The binder covers a patch of the 3'-5' exonuclease domain of Ribonuclease D from Jannaschia sp., made up of a largely hydrophobic helix, a short strand, and neighbouring helices and loops that bring charge to the rim.

Target sequence: HTITTTDELAAYCARAATQPYVTVDTEFLRERTYFAQLCLVQVAMPGTDDTDAVLIDPLAEGLSLEPLYELFRNVNVVKVFHAARQDLEIFFVEGGLVPTPLFDTQVAAMVCGFGDQVGYETLVRRIAKANLDKSSRFTDWSRRPLSDAQKVYALADVTYLREIYEYLSAEL

Starting minibinder, 93 residues: SNVTLTIYSILVDAGRATVSAYIQEPGEPPKYVEVTIRREGREVVVAVTRSEATDDPLLREALRQVAYYILGPTSFTFRREDGRPVLVFRFKN

The predicted pose of the binder on its target:
Amino acid sequence: HTITTTDELAAYCARAATQPYVTVDTEFLRERTYFAQLCLVQVAMPGTDDTDAVLIDPLAEGLSLEPLYELFRNVNVVKVFHAARQDLEIFFVEGGLVPTPLFDTQVAAMVCGFGDQVGYETLVRRIAKANLDKSSRFTDWSRRPLSDAQKVYALADVTYLREIYEYLSAEL
Amino acid sequence: SNVTLTIYSILVDAGRATVSAYIQEPGEPPKYVEVTIRREGREVVVAVTRSEATDDPLLREALRQVAYYILGPTSFTFRREDGRPVLVFRFKN
């Protein structure tokens, strides 16, 4: 499901606000600008319902990200990222705010002995016992409509992250 | 705690995570802190490497919040290193 309206986003974020954590990732373009252009935000709640993982289209006309920013400020919900450096830069530049609390699975993996700067695909393989299809990784994320392959790839960036977070947080 | 910590950058390199944040006491301007996270054997070590804050209780609070927010340890201790507090915890498993 791709969220394109503020009302849809507010409804999703209200559900997410009741969860102990959400997983988050972004897609962006940097090739033509000095600052990254945010093209997509992915969010997943714990669970297996089709509505638990969503795409948010920041390029949709009239969509305000304020409900998402409110979720990011909600200290009762952990925001889980893998290698959050670029994501933090984007959200800080765009909205002057950063997700709090933030759990970074690359930091956790480093201290848990998976290695330095471990990629998401490595953790998906080693912890979630799955293999990512990376064929859509370096595609044009500003295109609309997004292809089905792009949507599957983007959702996989947050759905497997749930199991990765649960495994790593249990070790710490 | 009435102290707010806001993380705005995390860089992982050379076996170390470098966290840049602001820490703010009520009614005061925010202060820059830089905290590193590394593993030493079975311990995770969280240390201040650069800081506009110099007050020991405030530095301890910064370390506690960084460790809690990024790694979520259930228990920890403080040690001292080069005159500054260092937060240390062990793996659960």

All structures and outcomes here are computed, so they are plausible predictions that no measurement has checked. Each trial alters the best design so far, initially the starting design. Swaps always name binder residues.

Problem: What is your verdict on Y69V: a help, a hindrance, or neither for binding?

Solution: Neither, by prediction. On the binder's helix, Y69 rests against target P101. Valine instead touches target L102 and forms a backbone hydrogen bond with it, while binder Y68 takes over P101. These changes may offset each other, and tyrosine stays.

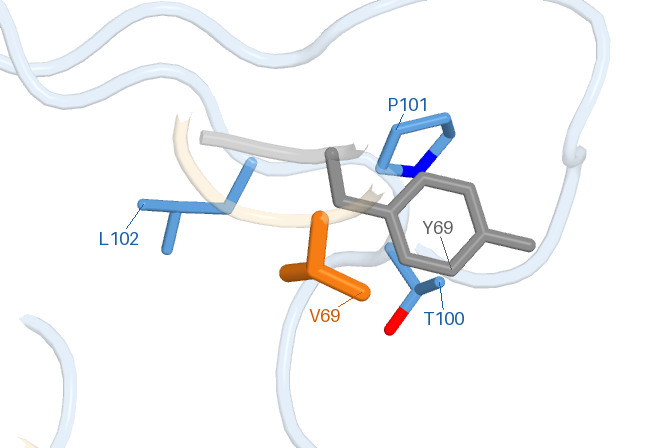
Y69V beside target T100, P101 and L102, with the old side chain gray, the new one orange and target residues blue. The close-ups each come from a single predicted structure, whose polar contacts are dashed; the text follows the consensus of the predictions, so the two can differ.

Problem: Would K92I help or hurt the interaction?

Solution: Neither, really, in the model. The binder's loop residue 92 loses its packing and hydrogen bond with target L172 but keeps its backbone bond to target E171, which needs no lysine side chain. The swap is set aside.

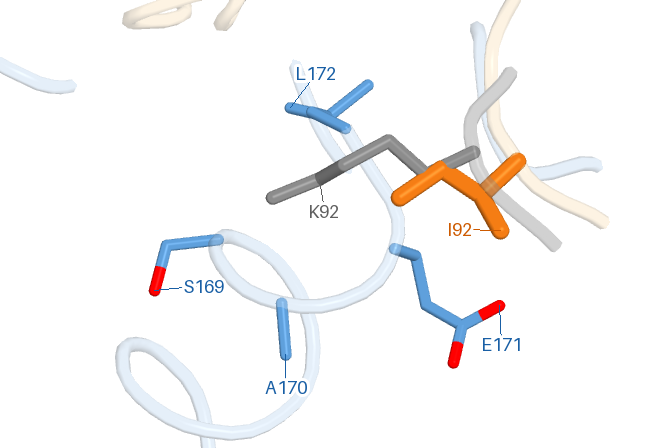
K92I with target S169, A170, E171 and L172.

Problem: Which direction does binding move with Y8Q, A17V and R39L?

Solution: Steeply downward, as predicted. Beforehand, these strand residues all reach the target: Y8 grazes its L88 and V98, A17 meets its V107, and R39 lies against its V111 and hydrogen-bonds to that backbone. Afterwards the binder cannot be placed reliably. Leucine cannot supply arginine's hydrogen bond, but no single swap can be blamed, and all are dropped.

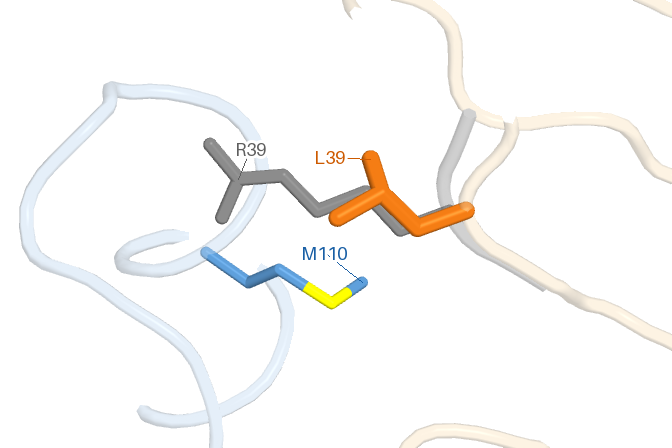
R39L near target M110, with the old binder laid onto the new pose.

Problem: How would you characterise the effect of Y69M and N93Q?

Solution: Unfavourable: predicted binding suffers. Binder residue 69 shifts from target P101 to T100 and gains backbone bonds to target L102 and F103. At the binder's tail, residue 93 only brushes target A170 and E171 either way. Contacts lost elsewhere, including binder L71 with target V107, may outweigh the gains. Neither swap is kept.

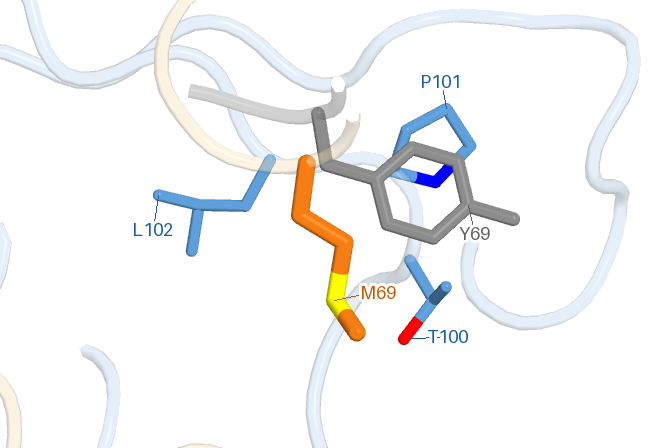
Y69M with target T100, P101 and L102.

Problem: Do L11D, G15D and L63A improve binding?

Solution: No, they make modelled binding worse. Binder residue 11 trades packing against target R85 for a salt bridge, while loop residue 15 loses its backbone hydrogen bond to target D116. Binder residue 63 has no lasting target contact in either form. Replacing flexible glycine with an acid near another acid may be costly, though that swap is not isolated. All are discarded.

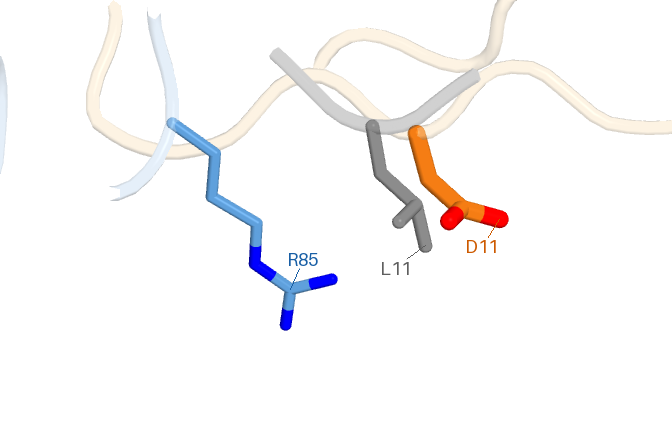
L11D with target R85.

Problem: Are T6E, S9D and F91L a help, a hindrance, or neither?

Solution: A large predicted help. On the binder's first strand, E6 keeps threonine's contact with target V98. Residue 9, which only skimmed target L88, now lies against target R85 and forms a salt bridge. In the binder's tail, L91 loosens phenylalanine's hold on target V111, C112 and L172. Reaching R85 is a plausible benefit, but the credit belongs to the group, which is carried forward.

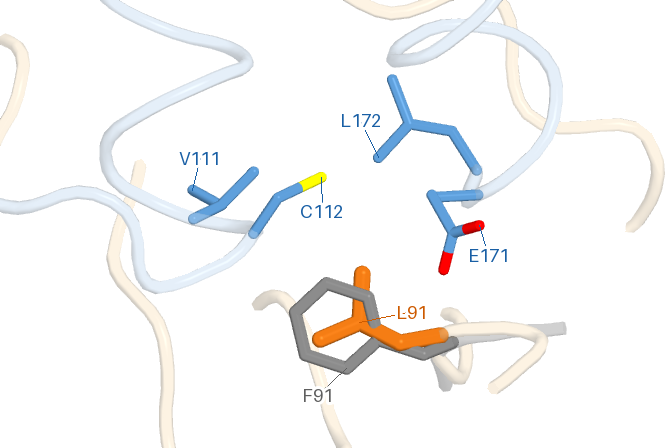
F91L with target V111, C112, E171 and L172.

Problem: Would I7V and P73V help or hurt?

Solution: Help slightly, according to the model. Binder strand residue 7 stays at the fringe of target L88 and V98, while loop residue 73 settles more closely against target L172. Binder I70 also gains a backbone bond to target D104, perhaps because removing proline frees the nearby chain. Both swaps join the best design so far.

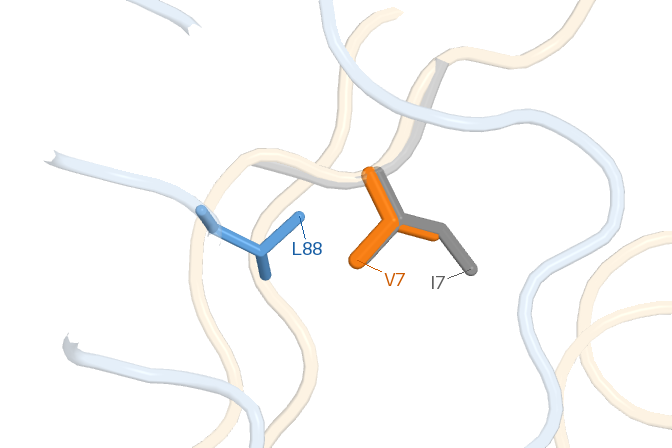
I7V with target L88.

Problem: Which way does binding move with Y69Q?

Solution: Upward, in the prediction. Glutamine keeps the contact with target P101 and the backbone bond to target F103 that tyrosine makes in this design, but leaves target T100. A flexible polar side chain may suit this spot, although no new contact explains the gain. Q69 is carried forward.

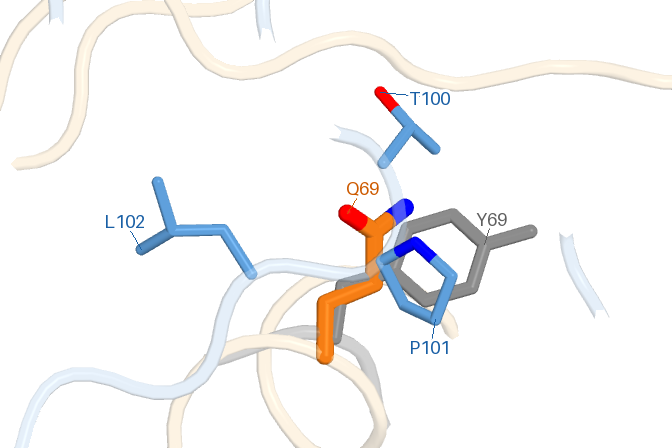
Y69Q with target T100, P101 and L102.

Problem: What is the effect of Y8F, V12I and Q69N on binding?

Solution: Mildly unfavourable: computed binding slips a little. Binder residue 8 loses target F92 and V98, I12 adds target V107, and N69 keeps target P101 while adding a backbone bond to target L102. Binder I37 and I70 also lose some packing, so the cost may be spread out. The swaps are left behind.

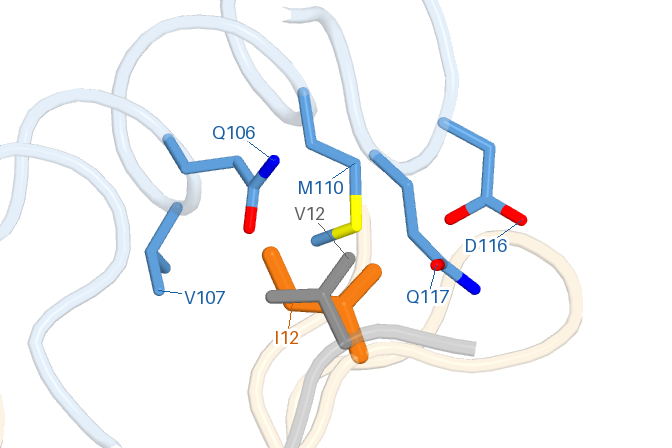
V12I with target Q106, V107, M110, D116 and Q117.

Problem: Does D9M improve binding?

Solution: No, it is predicted to be roughly neutral. Methionine gives up the salt bridge yet still lies against target R85. This suggests that the charge pair is dispensable, and that contact along arginine's long side chain can serve about as well. The binder retains D9.

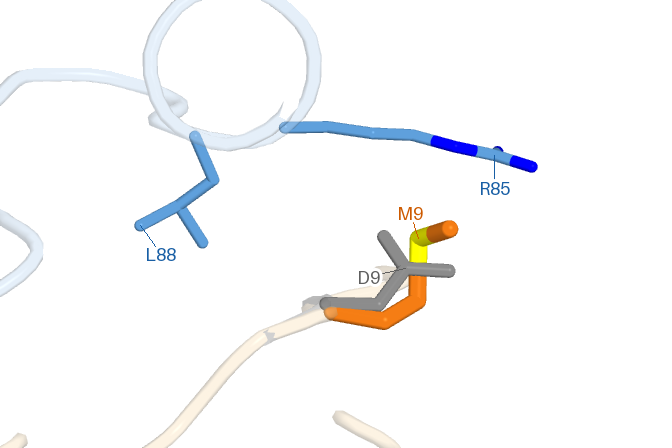
D9M with target R85 and L88.

Problem: What is your verdict on I37H: a help, a hindrance, or neither?

Solution: Neither, as modelled. On the binder's third strand, isoleucine sits against target V107, whereas histidine only brushes target V107, M110 and V111. Binder V12 and A17 gain contact with that same helix, possibly compensating. I37 remains.

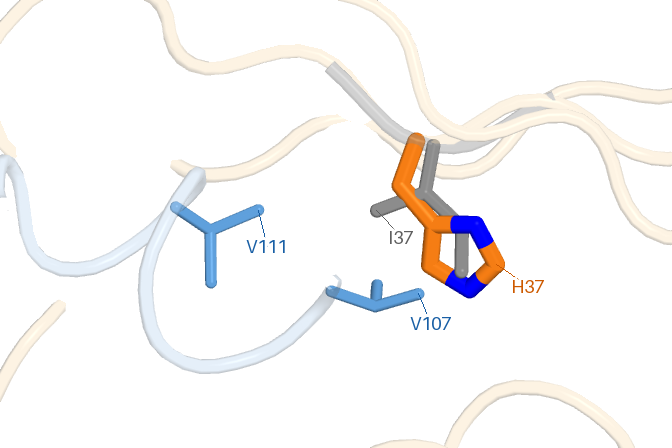
I37H with target V107 and V111.

Problem: Would G15Y help or hurt the interaction?

Solution: Neither is expected. Tyrosine preserves the binder loop's backbone bond to target D116 and adds packing against target G115 and D116, while binder Y8 loses target F92 and V98. The loop apparently has room for a large side chain without profiting overall. Glycine stays.

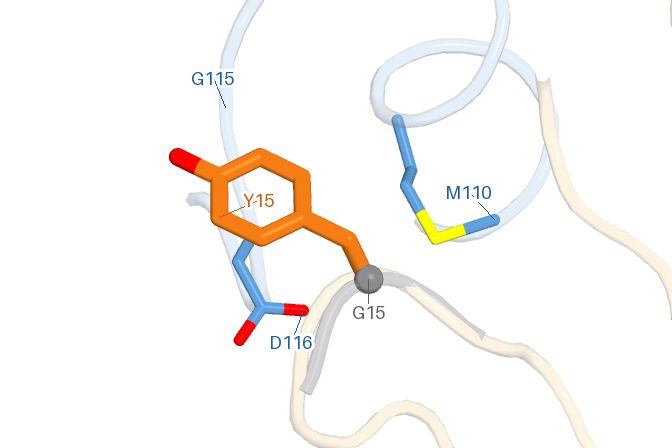
G15Y with target M110, G115 and D116.

Problem: Which direction does binding move with I10Y?

Solution: Sharply downward, in the model. On the binder's first strand, I10 fits against target L88 and D104. Tyrosine keeps these, reaches target A84 and V107, and adds hydrogen bonds to target A84, R85 and D104. However, binder Y8 loses target F92 and V98, and binder D9 loses its packing against R85. The bulky ring may unseat its neighbours, and the swap is rejected.

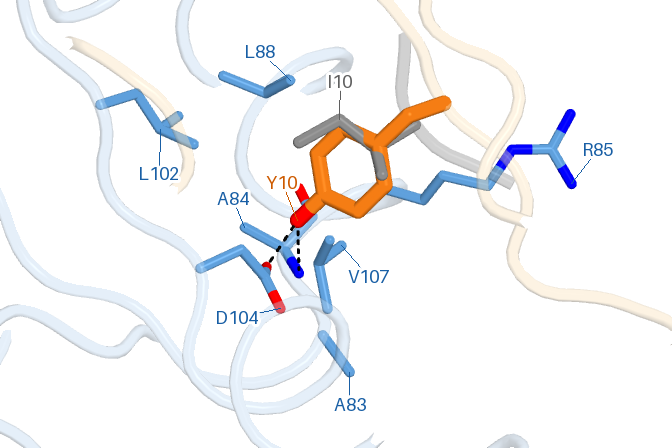
I10Y with target A83, A84, R85, L88, L102, D104 and V107.

Problem: How would you characterise the effect of Y8I, D13R and R39F?

Solution: Neutral: predicted binding is about the same. Binder I8 lets go of target F92 and V98, while R13 removes a like-charge pairing with target D116 but scarcely reaches it. Binder F39 loses the hydrogen bond to target V111, yet covers both V111 and M110. Gains and losses may cancel, and nothing is carried forward.

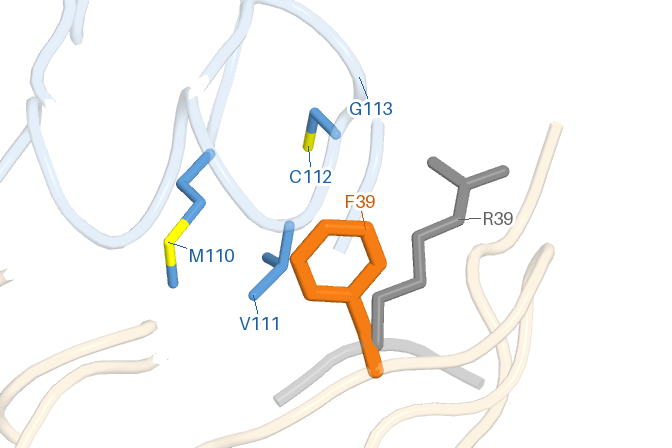
R39F with target M110, V111, C112 and G113.

Problem: Do V44M, Y68F and N93D improve binding?

Solution: No, the computed effect is roughly neutral. On the binder's fourth strand, methionine meets target V111 as valine did. Binder residue 68 leaves target P101, and residue 93 loses its packing and hydrogen bond with target E171. New contacts from binder L71 and F89 to target V111 may make up the difference. The best design so far stands.

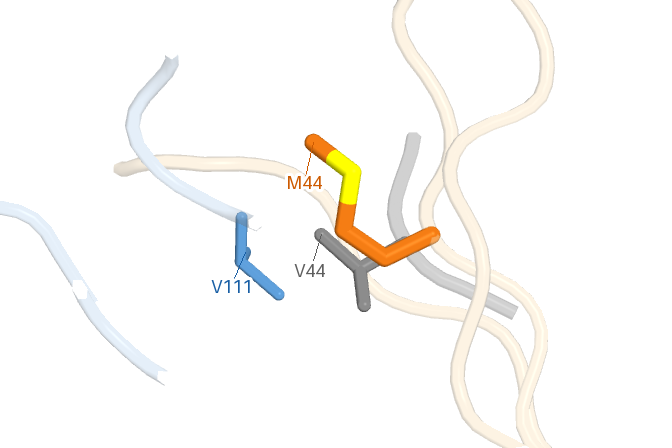
V44M with target V111.

Problem: Are V12I, D13R and A53V a help, a hindrance, or neither?

Solution: Neither, by prediction. Binder I12 adds target V107 while keeping target Q106 and Q117. Binder R13 again removes the like charge near target D116 without forming a salt bridge, and loop residue 53 makes no consistent target contact before or after. Binder I10 loses target L88 and binder I70 loses packing on target L102, perhaps cancelling any benefit. These swaps are not adopted.

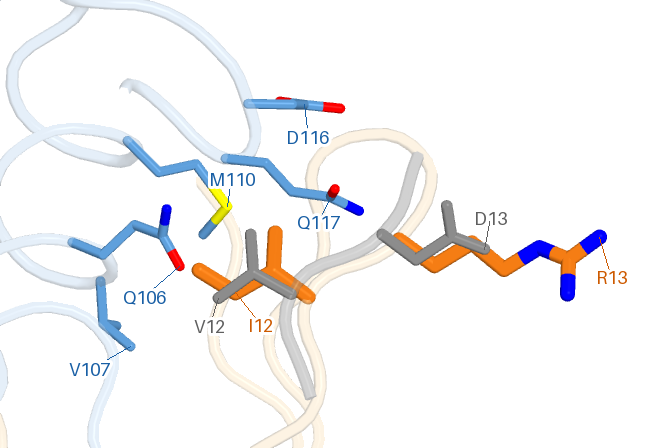
V12I and D13R with target Q106, V107, M110, D116 and Q117.

The best design overall comes from the Y69Q trial. It carries T6E, I7V, S9D, Y69Q, P73V and F91L, has a confidently modelled interface, and is predicted to bind far better than the start.

Final sequence: SNVTLEVYDILVDAGRATVSAYIQEPGEPPKYVEVTIRREGREVVVAVTRSEATDDPLLREALRQVAYQILGVTSFTFRREDGRPVLVFRLKN

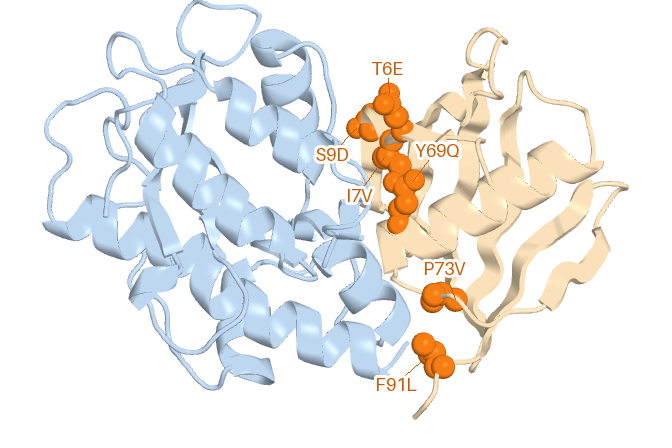
The final complex, with the target pale blue, the binder pale orange and side chains that differ from the start as orange spheres.

The predictions favour a binder that covers the target's hydrophobic helix around V107, A108 and V111, here with nonpolar A17, I37, V44, I70 and L71 and the long side chain of R39. Backbone hydrogen bonds surround this patch: binder 69 and 70 pair with target L102 to D104, binder 12, 14 and 15 reach target Q117 and D116, and binder 92 meets target E171. At binder position 69, glutamine is favoured over tyrosine, while valine offers no advantage.

Along the binder's first strand, the predictions favour Y8 against target F92 and V98, either aspartate or methionine at 9 against target R85, and isoleucine at 10 against target L88. Binder E6, D9 and L91 are supported only as a group, as are V7 and V73. Binder positions 15, 37 and 92 tolerate tyrosine, histidine and isoleucine respectively, with no gain.

The clearest thing to avoid is tyrosine's bulk at binder position 10, along with the combination of Y8Q, A17V and R39L. The set placing acids at binder 11 and 15 is also disfavoured, as is Y69M with N93Q. An added hydrogen bond or salt bridge does not ensure better predicted binding, particularly when packing is lost elsewhere.